User: What surface of cytochrome C551 from Thermoactinomycetaceae does this 93-residue minibinder cover?

Target: MLKSKKLFLIVAMSTVLLAACGSNQSAKTDQPGQAQEASLAPEEIYANNCSSCHGGNLEGRIGPNLEKIGGKMSKDQISKIIKDGKGSMPSQMQLSDQAREKLSNWLAEKK

Starting binder: DERRIERIFIEEFELFLRAQGRPFPPRRVFRRYFRYLLENDLVMAFTAFLQQLEGNRRRGLDPQYPTAGMPPRKRRGFERLLRDPEMRRLIGQ

Here is the predicted structure of the unmutated complex.
């Protein structure tokens, strides 16, 4: 029944997410992806979300080279591009604000 | 350069298919979909989708679609692709 699935998800989201810092969550507790990713090192956030287009070492592939991006753009400019997308690069709406800021800071250090 | 983008996309698509235990499609089928992606400016979006799809599959999570924030024409082009039965078979959806 559709009603029981939606009610279960709503209750689980409101109580578990507020109490959890992501360390206790498993795949069977729903919606762990954004919270878990925000706790990852920025290198891993990059590898999971960006490396298919920009390369595992920032070298560029379908997307441009990012090895010196911090010398070209500020952290805030990088964050805006990641959030909104630019040209052919899609928005990365799957990233929480915290994960995006972490990634953006890390990219801004590449000079 | 379209040829460089094609080679890179072949590498990414082959990595995705290999992780799924699936064969690479015949050349004519691949080129039809690649042309569709190019004409609709979807190569980067689809590549990002494949990366998320494999990552989420490994973790037992539902796929996240990169359609949020797409212009309407681009979103419709992406959604049409994912409704295509042949594409769905190719990517295990």
């Amino acid at each position: 029944m559709l009603k029981s699935k939606k009610l279960f998800l709503i209750v689980a989201m409101s109580t578990v997410l507020l109490a959890a810092c992501g360390s206790n969550q498993s795949a069977k507790t729903d919606q762990p992806g954004q919270a878990q990713e925000a706790s990852l090192a920025p290198e891993e956030i990059y590898a999971n979300n960006c490396s298919s287009c920009h390369g595992g070492n920032l070298e560029g592939r379908i997307g441009p080279n990012l090895e010196k991006i911090g010398g070209k753009m500020s952290k805030d400019q990088i964050s805006k591009i990641i959030k909104d997308g630019k040209g052919s690069m899609p928005s990365q709406m799957q990233l929480s604000d915290q994960a995006r800021e972490k990634l953006s800071n890390w990219l801004a250090e590449k000079k | 350069d379209e040829r460089r983008i094609e080679r890179i996309f072949i590498e990414e698509f082959e990595l995705f298919l290999r992780a799924q235990g699936r064969p690479f499609p015949p050349r004519r089928v691949f080129r039809r979909y690649f042309r569709y992606l190019l004409e609709n400016d979807l190569v980067m979006a689809f590549t990002a989708f494949l990366q998320q799809l494999e990552g989420n599959r490994r973790r037992g999570l539902d796929p996240q679609y990169p359609t949020a924030g797409m212009p309407p024409r681009k979103r419709r082009g992406f959604e049409r692709l994912l409704r295509d039965p042949e594409m769905r078979r190719l990517i295990g959806q």

Advisor: It covers the target's helical stretch from A47 to C53 and two loop segments, one carrying R61 and I62, the other running from S88 to Q94. The binder meets them mainly with helices 1 and 3. All structures and outcomes here are computed predictions, not measurements. Each design is compared with its parent, the best design so far.

User: What does E12K, in the binder's helix 1, do?

Advisor: Predicted binding is greatly reduced. In the parent, E12 lies against target S52 and R61 and forms a salt bridge with the arginine. Lysine reverses the charge, which plausibly turns attraction into repulsion, but the design has no reliable pose to inspect.

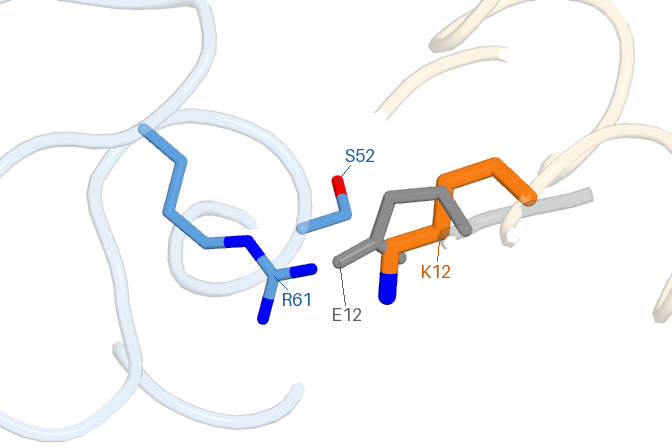
E12K near target S52 and R61, with the old side chain gray, the new one orange and target residues blue. The close-ups each come from a single predicted structure, whose polar contacts are dashed; some don't hold up in repeat predictions, and the text doesn't count them.

User: And D41K, in the loop before helix 3?

Advisor: This design is far inferior by the score. Binder D41 rests against target S88 and hydrogen bonds to it. Lysine is longer and cannot accept a hydrogen bond with its charged tip, a possible cause, although its placement is uncertain.

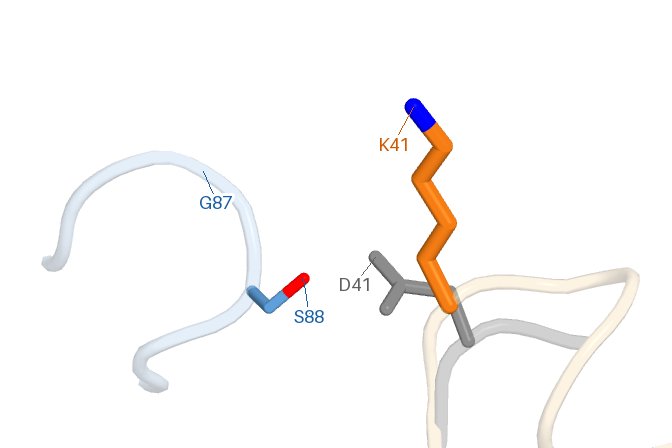
D41K beside target G87 and S88.

User: What about D41L?

Advisor: Predicted binding is again sharply reduced. Leucine is close to aspartate in size but has no polar group for target S88, which suggests that filling the space is insufficient. No dependable pose is available to check this.

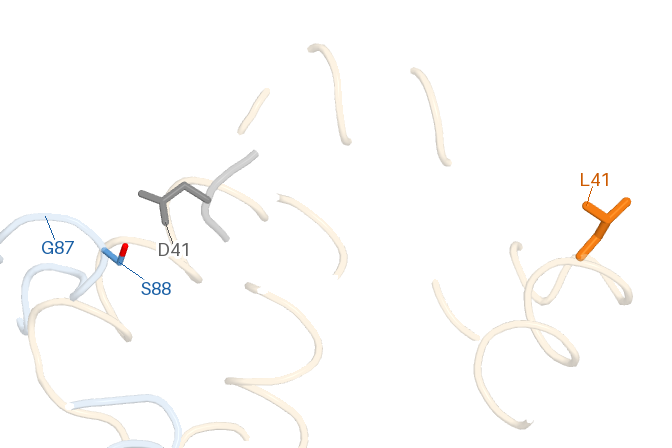
D41L, laid onto the parent's pose, near target G87 and S88.

User: How does A68E, in the loop after helix 3, fare?

Advisor: It leaves predicted binding about unchanged, and the parent stays. Binder A68 sits against target M93, whereas glutamate only grazes it. That small contact apparently contributes little.

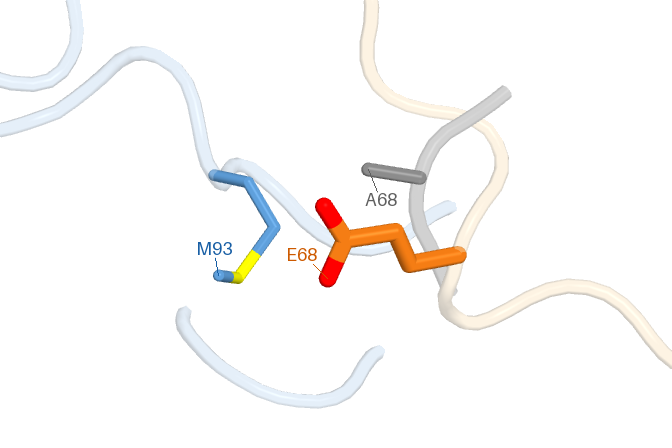
A68E next to target M93.

User: What happens with I8A in helix 1?

Advisor: Predicted binding is improved, and this design becomes the parent. Binder I8 contacts target R61 and I62; alanine stays against R61 and adds a backbone hydrogen bond to it. Binder F9 also takes over from M44 in touching target I62. The smaller side chain may let helix 1 settle better against this loop.

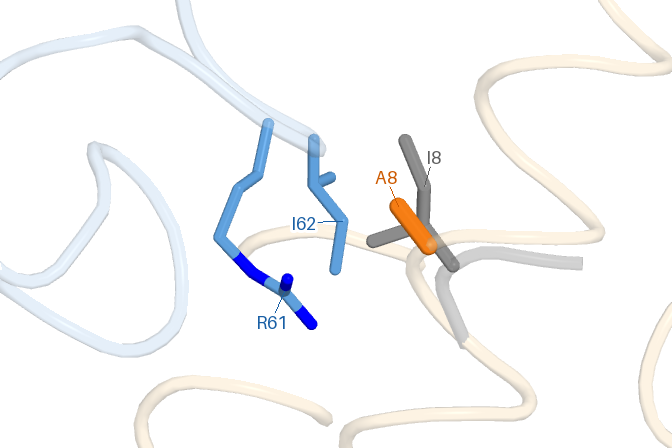
I8A beside target R61 and I62.

User: On that parent, what does D41G do?

Advisor: The score ranks it far inferior. Glycine loses the hydrogen bond to target S88 and hardly reaches that residue. Elsewhere, binder M44 replaces F9 at target I62, binder T47 leaves target S52, and binder Q51 loses its bond to the target A47 backbone. D41 may therefore help position the wider interface.

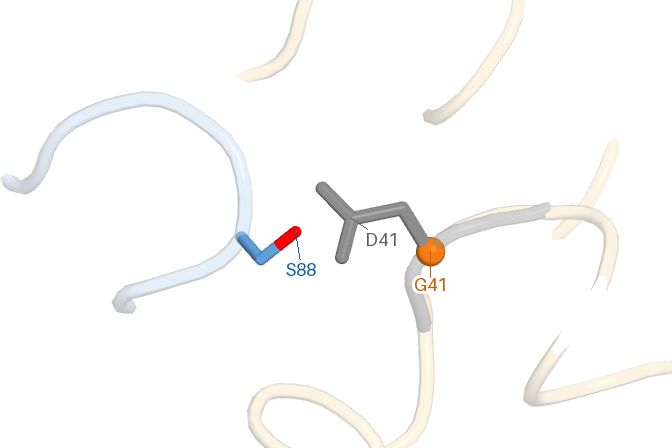
D41G near target S88, with the old binder laid onto the new pose.

User: And G55L, in helix 3?

Advisor: Predicted binding is greatly improved, so L55 is carried forward with A8. Glycine makes no consistent target contact, while leucine lies against target N48. Binder Q52 gains a hydrogen bond to target N49, and binder R59 reaches target E37. Leucine probably helps by adding contact surface, and perhaps by steadying the helix.

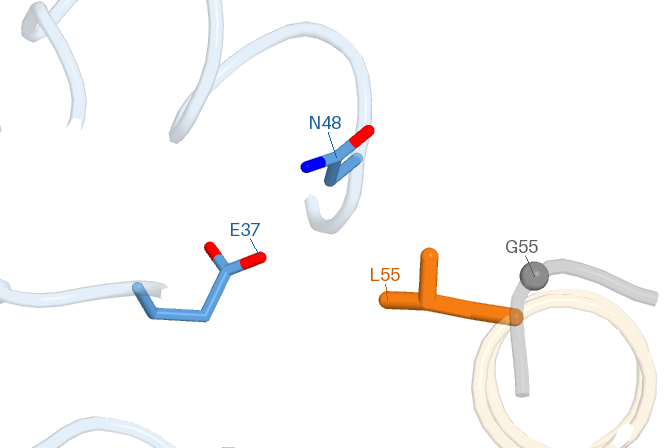
G55L with target E37 and N48.

User: What does A8S change?

Advisor: Predicted binding is essentially unchanged, and alanine stays. Serine keeps the backbone hydrogen bond and contact with target R61, but lacks the contact with target I62 that alanine makes in this parent. Binder K74 also loses its bond to the target G87 backbone. Either small residue seems to fit.

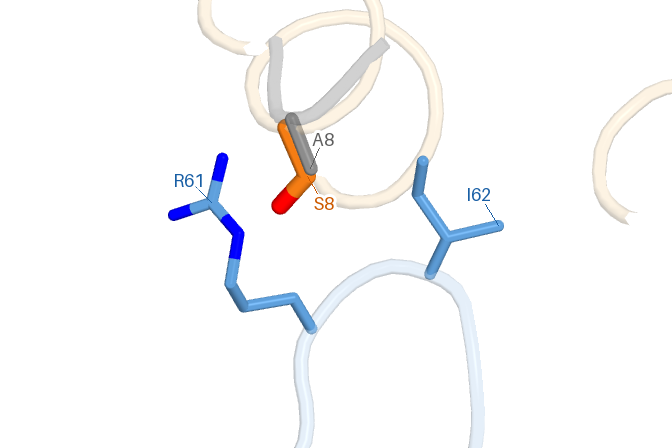
A8S beside target R61 and I62.

User: How about I5V, earlier in helix 1?

Advisor: That design is far inferior by the score. Binder I5 only brushes target I62, and valine only brushes R61 and I62, so direct contacts do not explain the drop. The effect may be indirect: binder F9 and T47 lose contact with target I62 and S52, respectively, and binder D41 loses its hydrogen bond to target S88.

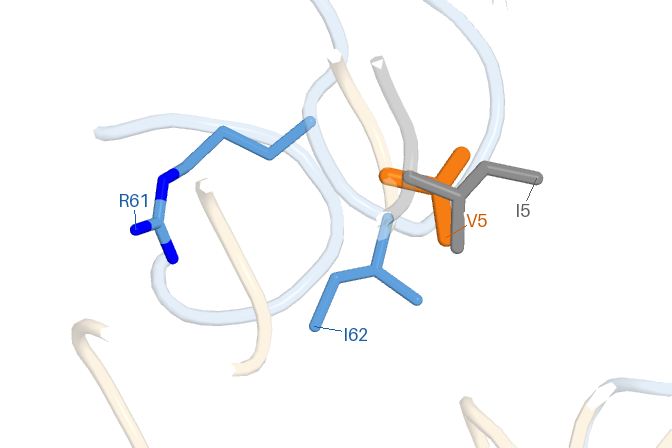
I5V near target R61 and I62.

User: What follows from L55H?

Advisor: Predicted binding is strongly reduced. Leucine's contact with target N48 disappears, and histidine finds no steady partner. The pose shifts, costing binder A8 its bond to target R61 and binder F9 and E12 their respective contacts with target I62 and S52. A polar ring seems a poor replacement for leucine's aliphatic branch.

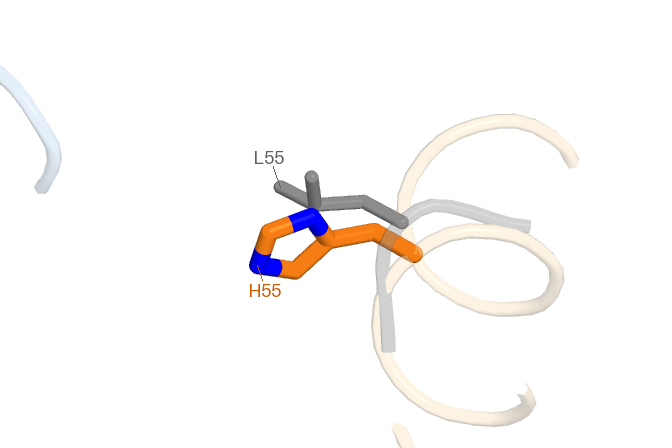
L55H, with the old binder laid onto the new pose and no target residue close enough to draw.

User: And A45Y, in helix 3?

Advisor: It is inferior by the score. Binder A45 rests on target P90. Tyrosine spreads across target S88, M89 and P90 and hydrogen bonds to the G87 backbone, while binder K74 loses its own bond there. The added contacts do not explain the decline; the ring may be too bulky for this spot.

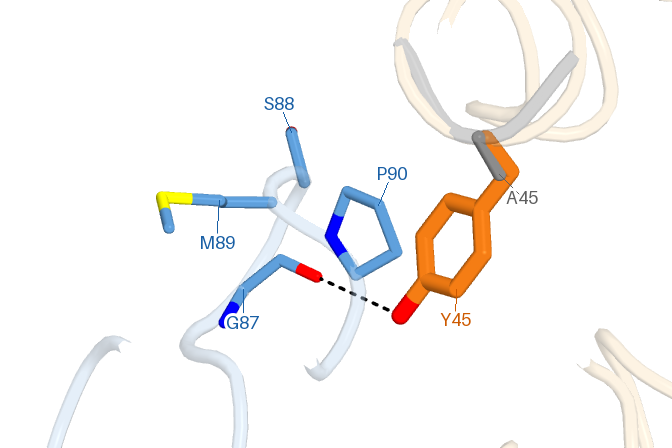
A45Y with target G87, S88, M89 and P90.

User: What does Q64S do in the loop after helix 3?

Advisor: It greatly reduces predicted binding. Binder Q64 lies against target Q94, while serine makes no lasting contact. Binder F9, T47 and Q51 each lose an interaction too, suggesting that glutamine's reach helps keep the whole binder seated.

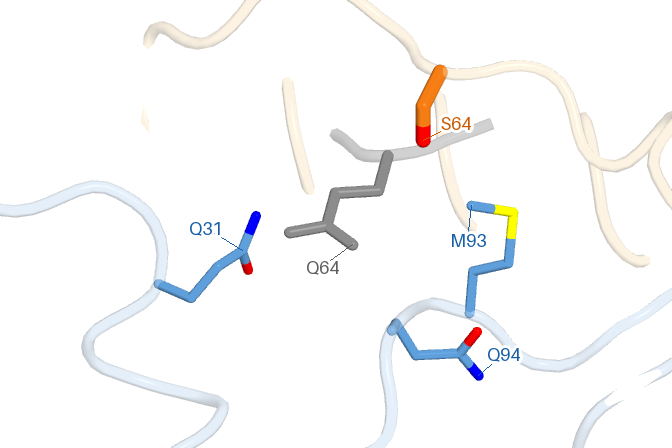
Q64S with target Q31, M93 and Q94.

User: How does L61R, in the same loop, compare?

Advisor: The score is about level, so leucine stays. Binder L61 skims target P32 and G33; arginine contacts both more fully and hydrogen bonds to target Q36. Meanwhile, binder R59 leaves target E37 and binder K74 loses its bond to target G87, so gains and losses may cancel.

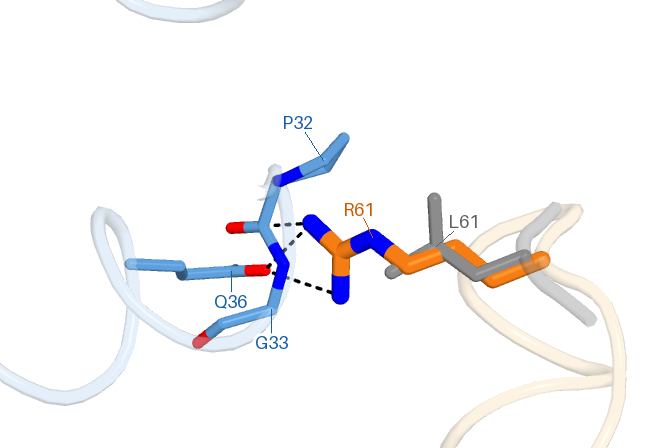
L61R near target P32, G33 and Q36.

User: What about D41E?

Advisor: Predicted binding is heavily reduced. Glutamate keeps the charge but loses the hydrogen bond to target S88, scarcely touching it. Binder T47 and Q51 also lose contacts along the target helix. With just one extra methylene separating the two acids, geometry appears to matter beyond charge.

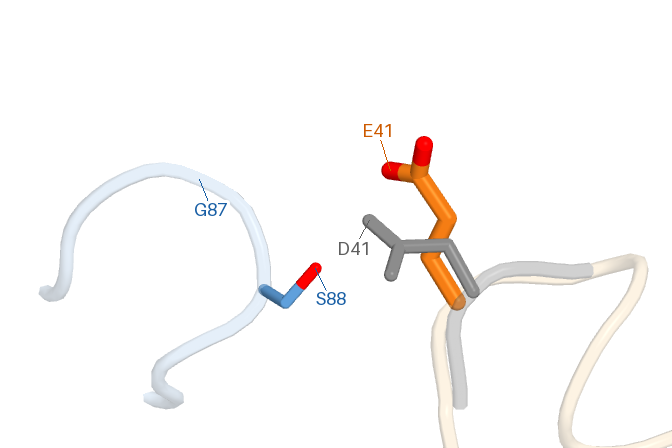
D41E beside target G87 and S88.

User: And Q64R?

Advisor: This design is inferior to the parent by the score. Arginine contacts target Q31 instead of Q94, and binder R59 comes away from target E37. Both replacements at position 64 give up Q94, though arginine's alternative contact may soften the loss.

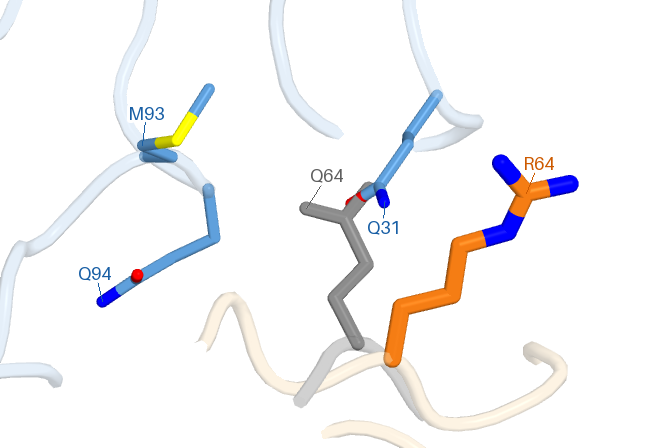
Q64R with target Q31, M93 and Q94.

User: What happens with A48N in the binder's helix 3?

Advisor: Predicted binding is improved, making this the new parent. Alanine barely reaches target S52 and P90. Asparagine rests on P90 and hydrogen bonds to the target's N49 backbone and Q92, while binder P66 gains contact with target M93. Its amide can both donate and accept hydrogen bonds, which likely suits a site between the target's helix and loop.

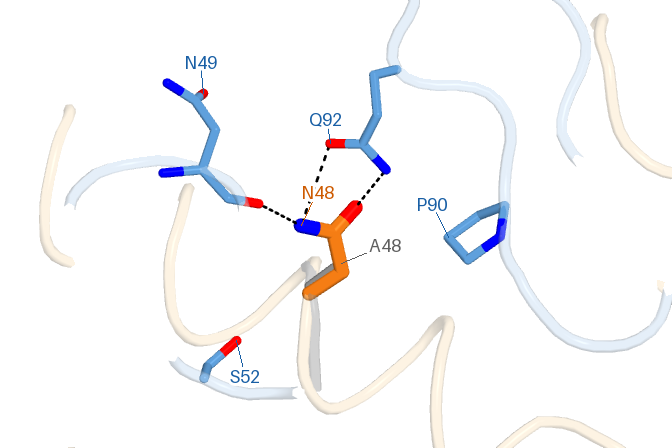
A48N among target N49, S52, P90 and Q92.

User: How does E11R, in helix 1, fare?

Advisor: Predicted binding is roughly unchanged, and glutamate stays. A salt bridge with target R61 gives way to two nearby positive charges. Binder A8 also loses its bond to R61, and binder E12 no longer lies against it. These contacts do not explain the tolerance, but position 11 appears less important than position 12.

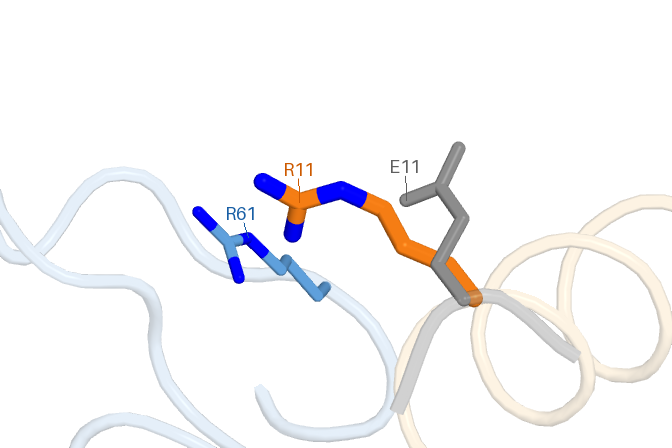
E11R beside target R61.

User: And Q52N, in helix 3?

Advisor: It ranks about even with the parent, which is kept. Binder Q52 hydrogen bonds to the target's N48 backbone and N49 and contacts target Q94. The shorter asparagine only grazes Q94, while binder Q64 gains contact with target Q31. Those hydrogen bonds seem dispensable here, or their loss is offset.

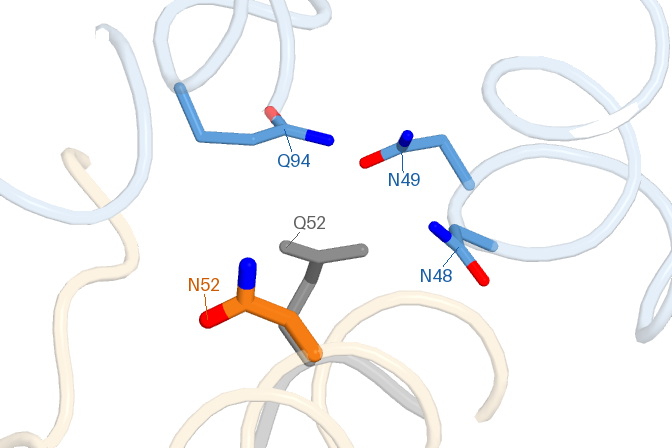
Q52N with target N48, N49 and Q94.

User: What does D41I do?

Advisor: Predicted binding is greatly reduced. Isoleucine's side chain cannot reproduce aspartate's hydrogen bond to target S88, and no trustworthy pose emerges. Together with lysine, leucine, glycine and glutamate, it points to a need for a short, precisely placed hydrogen bond acceptor.

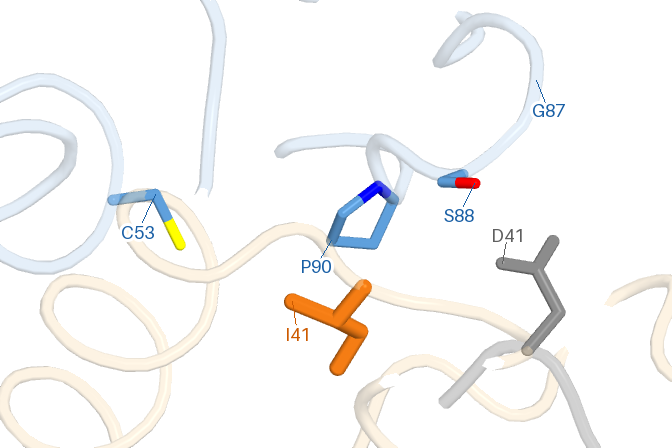
D41I, laid onto the parent's pose, with target C53, G87, S88 and P90.

User: Which design is best overall?

Advisor: The one combining I8A, G55L and A48N. It is far superior to the start by the score, and its interface is predicted with confidence.

Final binder: DERRIERAFIEEFELFLRAQGRPFPPRRVFRRYFRYLLENDLVMAFTNFLQQLELNRRRGLDPQYPTAGMPPRKRRGFERLLRDPEMRRLIGQ

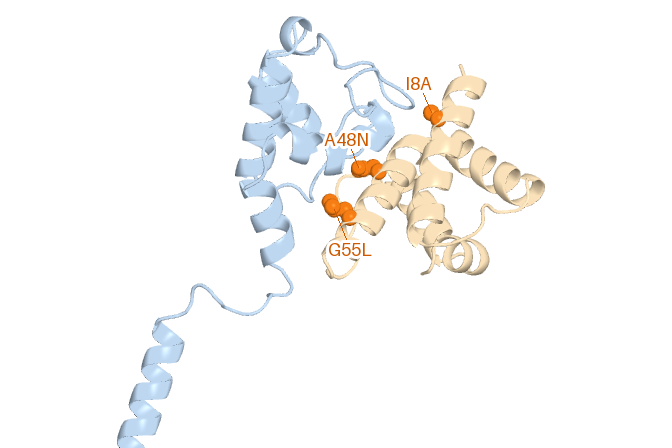
The whole final complex, with the target pale blue, the binder pale orange and side chains that differ from the start as orange spheres.

User: What does this target want from a binder?

Advisor: At target R61 and I62, the predictions favor a small residue at binder position 8, alanine or serine, and an acidic E12 paired with the arginine. At target S88, they favor binder D41 over every replacement tried.

On binder helix 3, they favor a small A45 against target P90, an asparagine at 48 linking target N49 and Q92, and a leucine at 55 against target N48. Binder V43, M44, T47 and Q51 form much of the modelled central interface, although no substitution tests them. Binder I5 and Q64 are also preferred, though neither is among the final design's main contacts.

The predictions disfavor lysine at binder position 12, tyrosine at 45, glycine or histidine at 55, and shorter side chains at 5 and 64. Positions 11, 52, 61 and 68 each tolerate the one substitution tried. Overall, they favor side chains whose size and polarity fit the site, and extra contacts alone do not ensure improved predicted binding.